Client: The DUF4406 domain-containing protein from Longicatena caecimuris presents hydrophobic side chains bordered by charges and exposed backbone. How does a minibinder cover the oily part while satisfying its polar rim?

The target sequence is: MKIYIAGSVTYSCAYKIEFEDTVQRLKSLGCDVLNPVRSEVKGYKRRIDEGLKKLIQCDAIYLIRGYENSEDAKLELQYAKTVGLMIIYG

The starting binder is: MPKARKLSPKKREQLEKLLDFALEDYLDYAEEVLREGDSPEARREIVKALRRAVRSYRNAGFELTEEEVEERFGGFDPEIVRMLKEVVREQ

Consultant: All structures and binding effects here are inferred by computation, not observed. The binder starts with its first helix across target Met1, Leu26, Tyr62 and Ile88, and its second along the target's last strand. Each mutant alters the best design so far and replaces it only if predicted to bind better.

Client: Binder Arg5 forms a salt bridge with target Asp59, and binder Leu19 rests on target Ile88. Are p.Arg5Ile and p.Leu19Ile a gain, loss or wash?

Consultant: A predicted loss. Ile19 still meets target Ile88, but Ile5 finds no steady partner. The missing charge pair may contribute, though the changes are not separated.

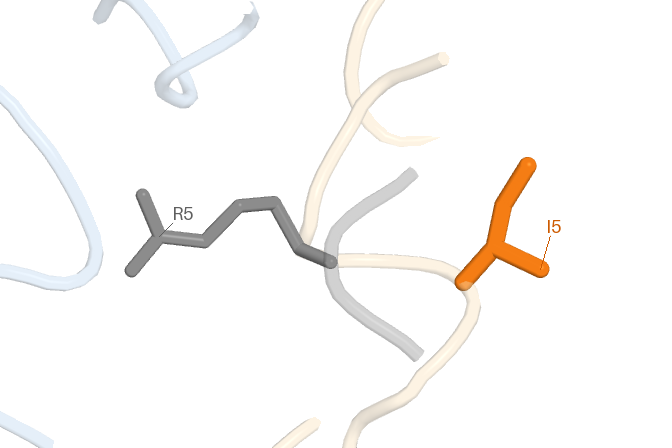
The p.Arg5Ile site, old binder overlaid on the new pose, with old side chain gray, new orange, and no target residue (otherwise blue) near enough to draw. Throughout, dashed lines are the polar contacts of just the one model drawn; the discussion ignores those that don't recur across predictions.

Client: Binder Lys3 has no steady contact, while Asp25 pairs with target Arg25 and Arg65. Should p.Lys3His with p.Asp25Asn bind worse?

Consultant: No, it should bind better, and becomes the best design so far. His3 stays free, and Asn25 hydrogen-bonds to target Tyr62. A neutral amide may cost less to strip of water than a carboxylate, offsetting the lost salt bridges.

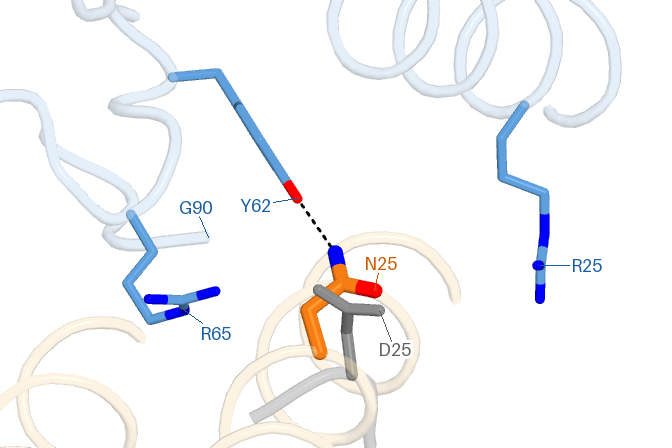
The p.Asp25Asn change near target Arg25, Tyr62 and Arg65.

Client: Binder Lys17 touches target Leu29, Ala22 sits against target Tyr62, and Ala53 grazes target Tyr89. Do p.Lys17Asp, p.Ala22Gln and p.Ala53Ile improve attachment?

Consultant: No, predicted attachment is far weaker. The complex cannot be placed reliably, so any explanation, such as crowding at position 22, is speculative.

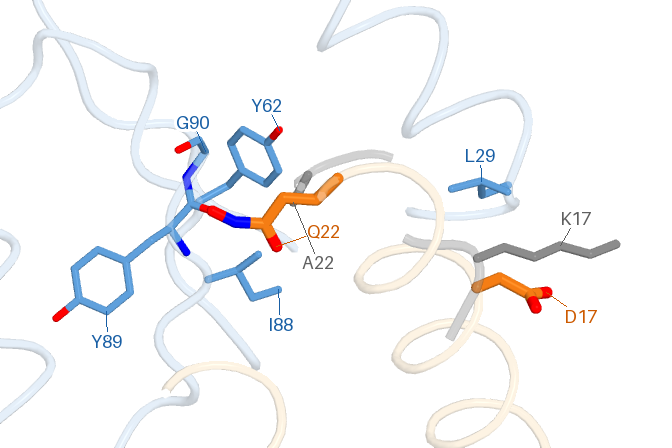
The p.Ala22Gln and p.Lys17Asp changes with target Leu29 and Tyr62.

Client: Binder Leu15 lies against target Met1 and Met86, and Glu24 brushes target Arg25. Evaluate p.Leu15Trp with p.Glu24Arg.

Consultant: Predicted affinity falls sharply. Trp15 keeps the methionines, Arg24 has no steady partner, and binder Gln14 and Lys17 leave target Leu29. The bulky indole may disturb how the helix sits.

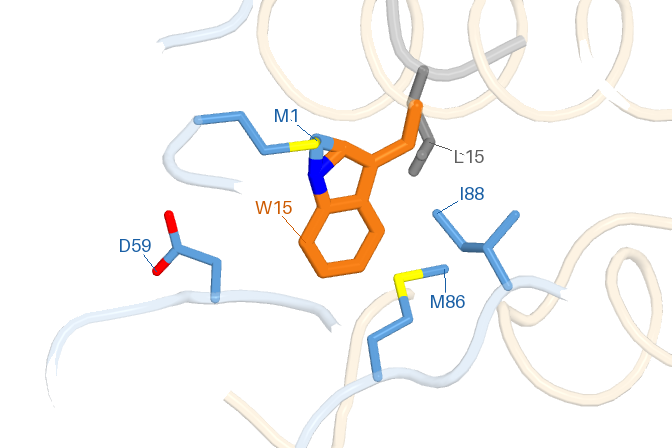
The p.Leu15Trp change beside target Met1 and Met86.

Client: Binder Tyr26 covers target Arg65, Tyr89 and Gly90, and Ala53 grazes that tyrosine. Gain, loss or wash for p.Tyr26Val with p.Ala53Met?

Consultant: A predicted wash. Val26 and Met53 only skim those partners, suggesting that the ring at position 26 is dispensable here.

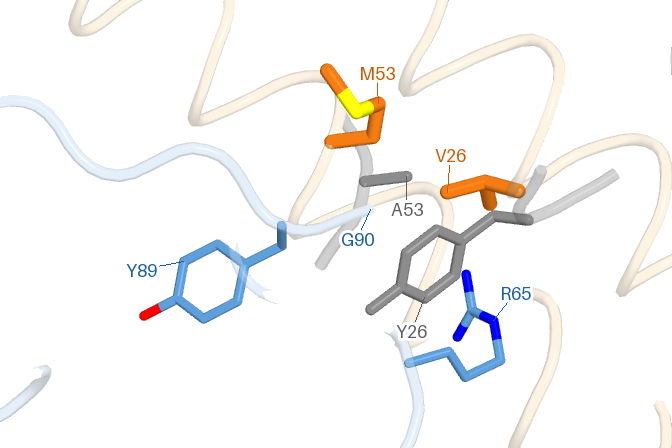
The p.Tyr26Val and p.Ala53Met changes near target Arg65, Tyr89 and Gly90.

Client: At the binder's tip, Met1 touches target Asp59 and Met86, which Pro2 also brushes. Should p.Met1Tyr with p.Pro2His bind worse?

Consultant: Yes, it is expected to. Neither new residue holds a contact, although binder His3 reaches target Met86. The flexible methionine may tuck in more easily than a ring.

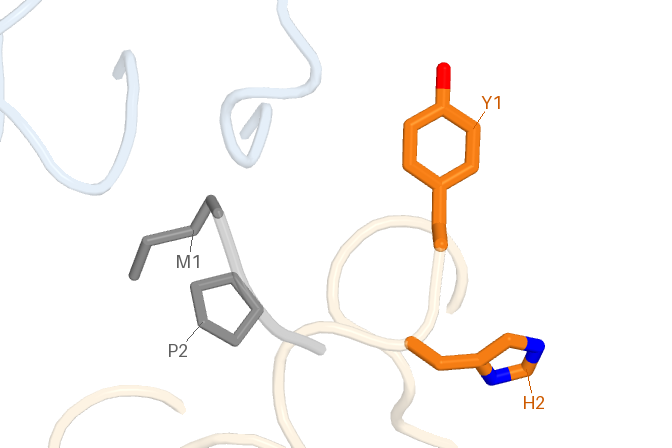
The p.Met1Tyr and p.Pro2His sites, old binder overlaid on the new pose, with no target residue within drawing range.

Client: Binder Ala22 sits against target Tyr62, and Tyr26 covers target Arg65, Tyr89 and Gly90. Do p.Ala22Glu and p.Tyr26Ala improve attachment?

Consultant: No, modelled attachment is much poorer. Glu22 pairs with target Arg25 and hydrogen-bonds to target Tyr62, but Ala26 loses contact and the binder shifts. Attractive new bonds may not repay forcing a longer side chain into an alanine's space.

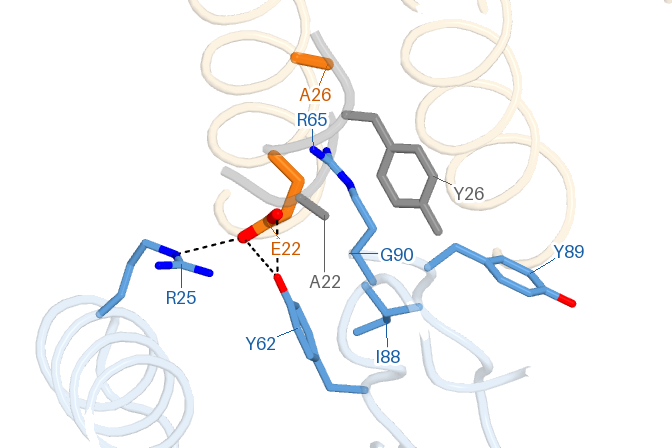
The p.Ala22Glu and p.Tyr26Ala changes amid target Arg25, Tyr62 and Arg65.

Client: Binder Asn25 hydrogen-bonds to target Tyr62, beside Tyr26 on the target's tail. Evaluate p.Asn25Asp with p.Tyr26Gln.

Consultant: Computed affinity drops steeply. Asp25 keeps that bond and pairs with target Arg25, while Gln26 bonds to the backbone of target Gly90. Binder Asn59 loses its backbone bond to target Ile87, so the disturbance may spread to the second helix.

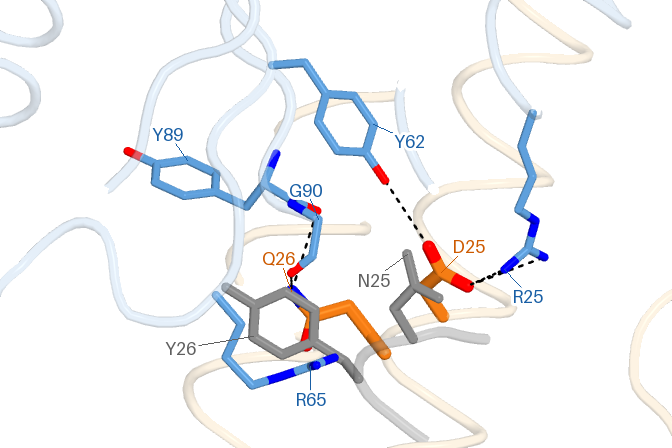
The p.Tyr26Gln and p.Asn25Asp changes near target Arg25, Tyr62 and Gly90.

Client: From those same Asn25 and Tyr26 contacts, are p.Asn25Asp and p.Tyr26Leu a gain, loss or wash?

Consultant: A large predicted loss. Asp25 pairs with target Arg25 but releases target Tyr62, and Leu26 only skims target Arg65. Since the valine mutant was tolerated, suspicion falls on the recurring aspartate.

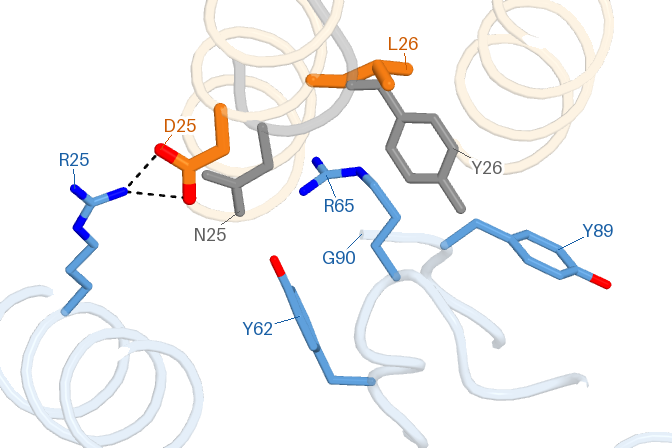
The p.Tyr26Leu and p.Asn25Asp changes near target Arg25, Tyr62 and Arg65.

Client: Binder Leu15 meets target Met1 and Met86, Lys17 target Leu29, and Leu19 target Ile88. Should p.Leu15Gly, p.Lys17Ile and p.Leu19Met bind worse?

Consultant: Yes, far worse in the prediction. Met19 reaches target Met86 and Ile88, but Gly15 and Ile17 scarcely touch their partners, and the binder moves. Glycine plausibly leaves a hydrophobic gap and loosens the helix.

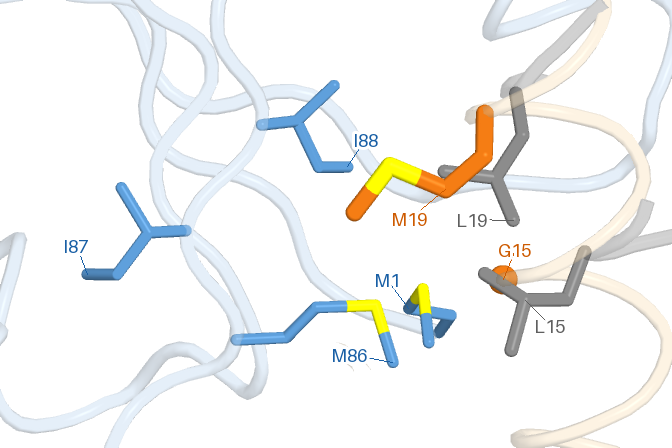
The p.Leu15Gly and p.Leu19Met changes by target Met1, Met86 and Ile88.

Client: Binder Tyr26 covers the target's tail, Leu34 has no steady contact, and Arg52 engages target Tyr67, Glu68 and Tyr89. Do p.Tyr26Gln, p.Leu34Tyr and p.Arg52Leu improve attachment?

Consultant: Yes, predicted attachment improves, making this the best design so far. Gln26 hydrogen-bonds to target Arg65 and the backbone of target Tyr89 and Gly90, Leu52 rests on that tyrosine, and Tyr34 stays free. An amide both donates and accepts hydrogen bonds, which may suit this edge, but credit remains shared.

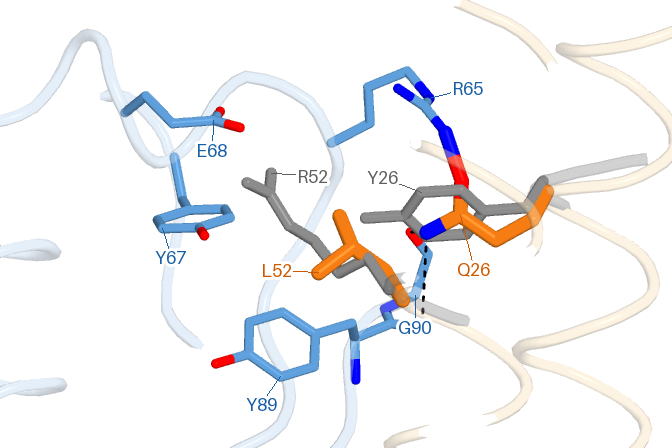
The p.Tyr26Gln and p.Arg52Leu changes around target Arg65, Glu68, Tyr89 and Gly90.

Client: Binder Leu52 rests on target Tyr89, while Ser56 bonds to that residue's backbone and touches target Ile88. Evaluate p.Leu52Met with p.Ser56Phe.

Consultant: Predicted affinity decreases. Met52 keeps the tyrosine, but Phe56 lies on target Met86 and Ile87, and the binder shifts. Trading a small hydroxyl for a ring probably spoils the fit along the strand.

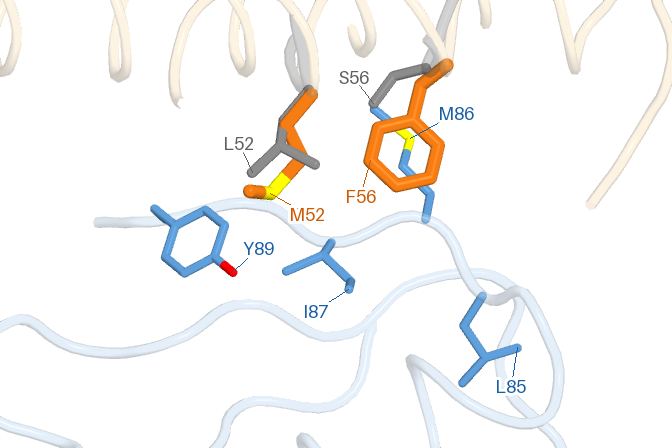
The p.Ser56Phe and p.Leu52Met changes with target Met86, Ile87 and Tyr89, old binder overlaid on the new pose.

Client: Binder Leu18 nestles among target Ile3, Leu26, Tyr62 and Ile88, and Ala53 grazes target Tyr89. Gain, loss or wash for p.Leu18Ile with p.Ala53Gly?

Consultant: A predicted gain, and now the best design so far. Ile18 contacts target Ile3, Leu26 and Cys31, while Gly53 still grazes the tyrosine. Isoleucine's branching may fit the hydrophobic patch better, though the contacts do not settle it.

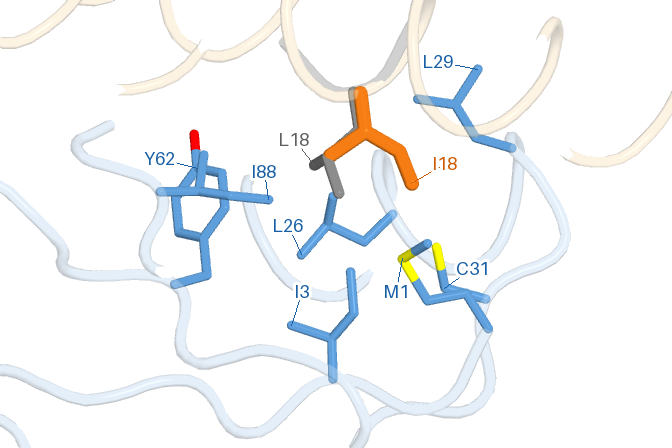
The p.Leu18Ile change among target Ile3, Leu26, Cys31 and Tyr62.

Client: Binder Glu13 and Glu32 have no steady target contacts. Should p.Glu13Ala with p.Glu32Arg bind worse?

Consultant: No, predicted binding is about the same, so it is not kept. Ala13 stays free, and Arg32 approaches the like-charged target Arg65. Water may screen that repulsion at the rim.

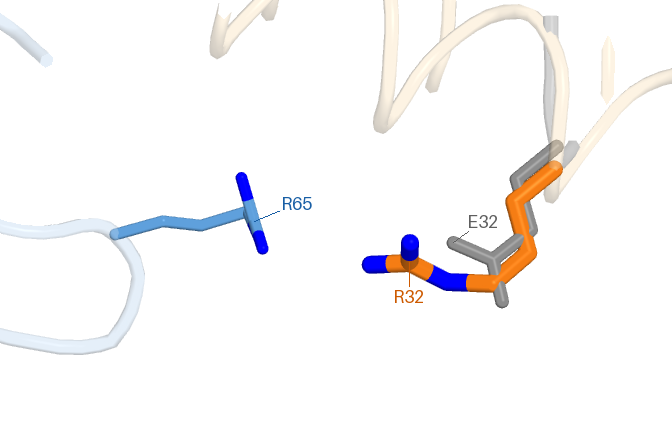
The p.Glu32Arg change near target Arg65.

Client: Binder Ala22 sits against target Tyr62, and Leu52 against target Tyr89. Do p.Ala22Arg and p.Leu52Asp improve attachment?

Consultant: No, it is expected to weaken greatly. Arg22 reaches target Tyr89 and its backbone, Asp52 loses contact, and binder Leu19 and Phe21 give up hydrophobic contacts. Crowding at position 22 and an uncovered ring could both contribute.

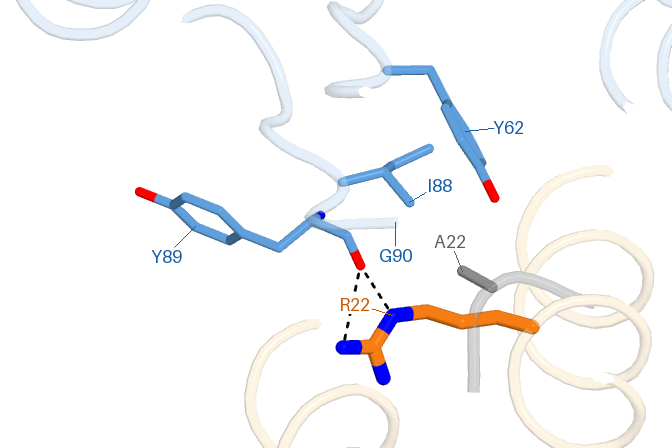
The p.Ala22Arg change near target Tyr62 and Tyr89.

Client: Binder Gln14 bonds to the backbone of target Leu29 and Gly30, Leu52 meets target Tyr89, and Ala60 target Met86. Evaluate p.Gln14Arg, p.Leu52Phe and p.Ala60Leu.

Consultant: Modelled affinity decreases. Phe52 and Leu60 keep their partners, but Arg14 loses the bond to target Gly30, and binder Asn59 its bond to target Ile87. Extra bulk may hinder close approach to the backbone.

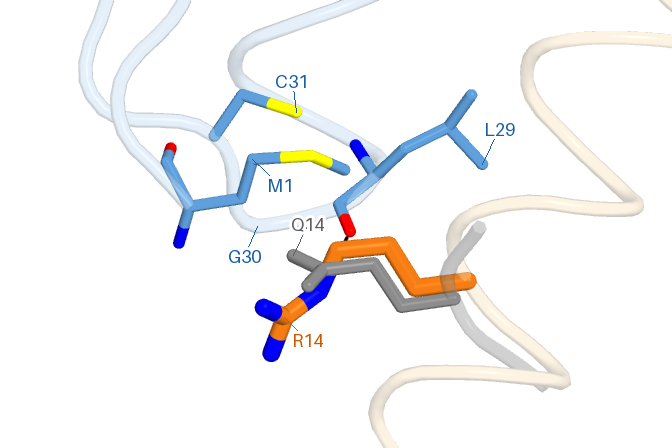
The p.Gln14Arg change beside target Leu29 and Gly30.

Client: Binder Leu19 touches target Ile88, Tyr29 target Arg65, and Leu52 target Tyr89. Are p.Leu19Glu, p.Tyr29Glu and p.Leu52Val a gain, loss or wash?

Consultant: A heavy predicted loss. All keep their partners, and Glu29 adds a salt bridge to target Arg65, which binder Gln26 releases. Pressing the charged Glu19 against a hydrophobic side chain is a likely cost.

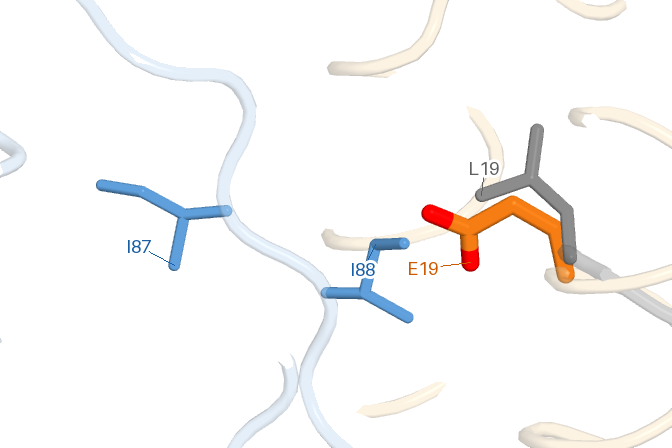
The p.Leu19Glu change by target Ile87 and Ile88.

Client: Binder Ala22 meets target Tyr62, and Leu52 target Tyr89. Should p.Ala22Ile with p.Leu52Trp bind worse?

Consultant: Yes, it should bind far worse. Ile22 adds target Gly90, and Trp52 spreads over target Arg65, Tyr89 and Gly90. However, the binder shifts, with Ile18 and Leu19 losing hydrophobic contacts, perhaps levered away by the added bulk.

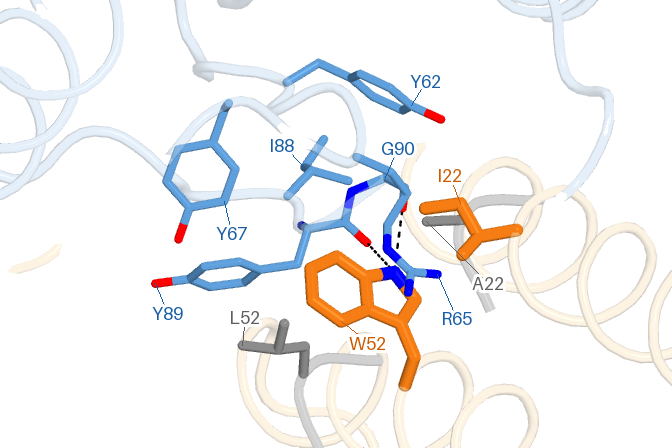
The p.Ala22Ile and p.Leu52Trp changes around target Tyr62, Arg65, Tyr89 and Gly90.

Client: Which design is best overall?

Consultant: It carries p.Lys3His, p.Leu18Ile, p.Asp25Asn, p.Tyr26Gln, p.Leu34Tyr, p.Arg52Leu and p.Ala53Gly. It is predicted to bind far better than the start, with a confidently modelled interface.

Its sequence is: MPHARKLSPKKREQLEKILDFALENQLDYAEEVYREGDSPEARREIVKALRLGVRSYRNAGFELTEEEVEERFGGFDPEIVRMLKEVVREQ

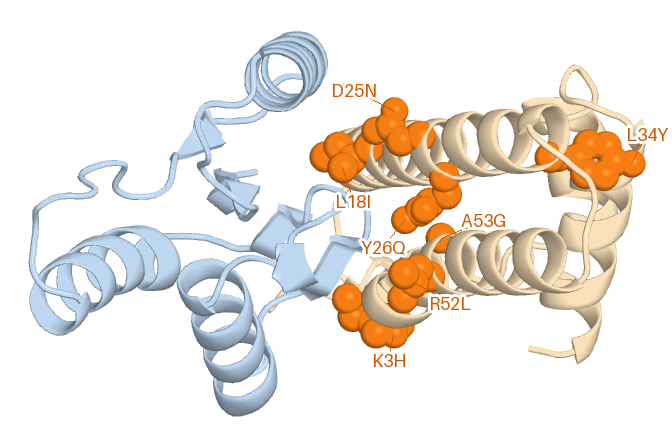
The final complex, target pale blue and binder pale orange, with side chains that differ from the start as orange spheres.

Client: What does this target want from a binder?

Consultant: The predictions favor a close-fitting hydrophobic center. Binder Leu15, Ile18, Leu19 and Phe21 cover target Met1, Ile3, Leu26, Tyr62, Met86 and Ile88, while binder Leu52 rests on target Tyr89. Binder Ala22 and Ala60 supply small side chains against target Tyr62 and Met86.

Around that center, they favor neutral hydrogen bonders: binder Asn25 for target Tyr62, Gln26 for target Arg65 and the tail, and Gln14, Ser56 and Asn59 for exposed target backbone.

Because the changes came in groups, individual blame is uncertain. Still, the predictions argue against enlarging binder position 22, putting glycine or tryptophan at 15, placing acids at 19 or 25, or using rings at 52 or 56. An added salt bridge did not by itself signal better predicted binding.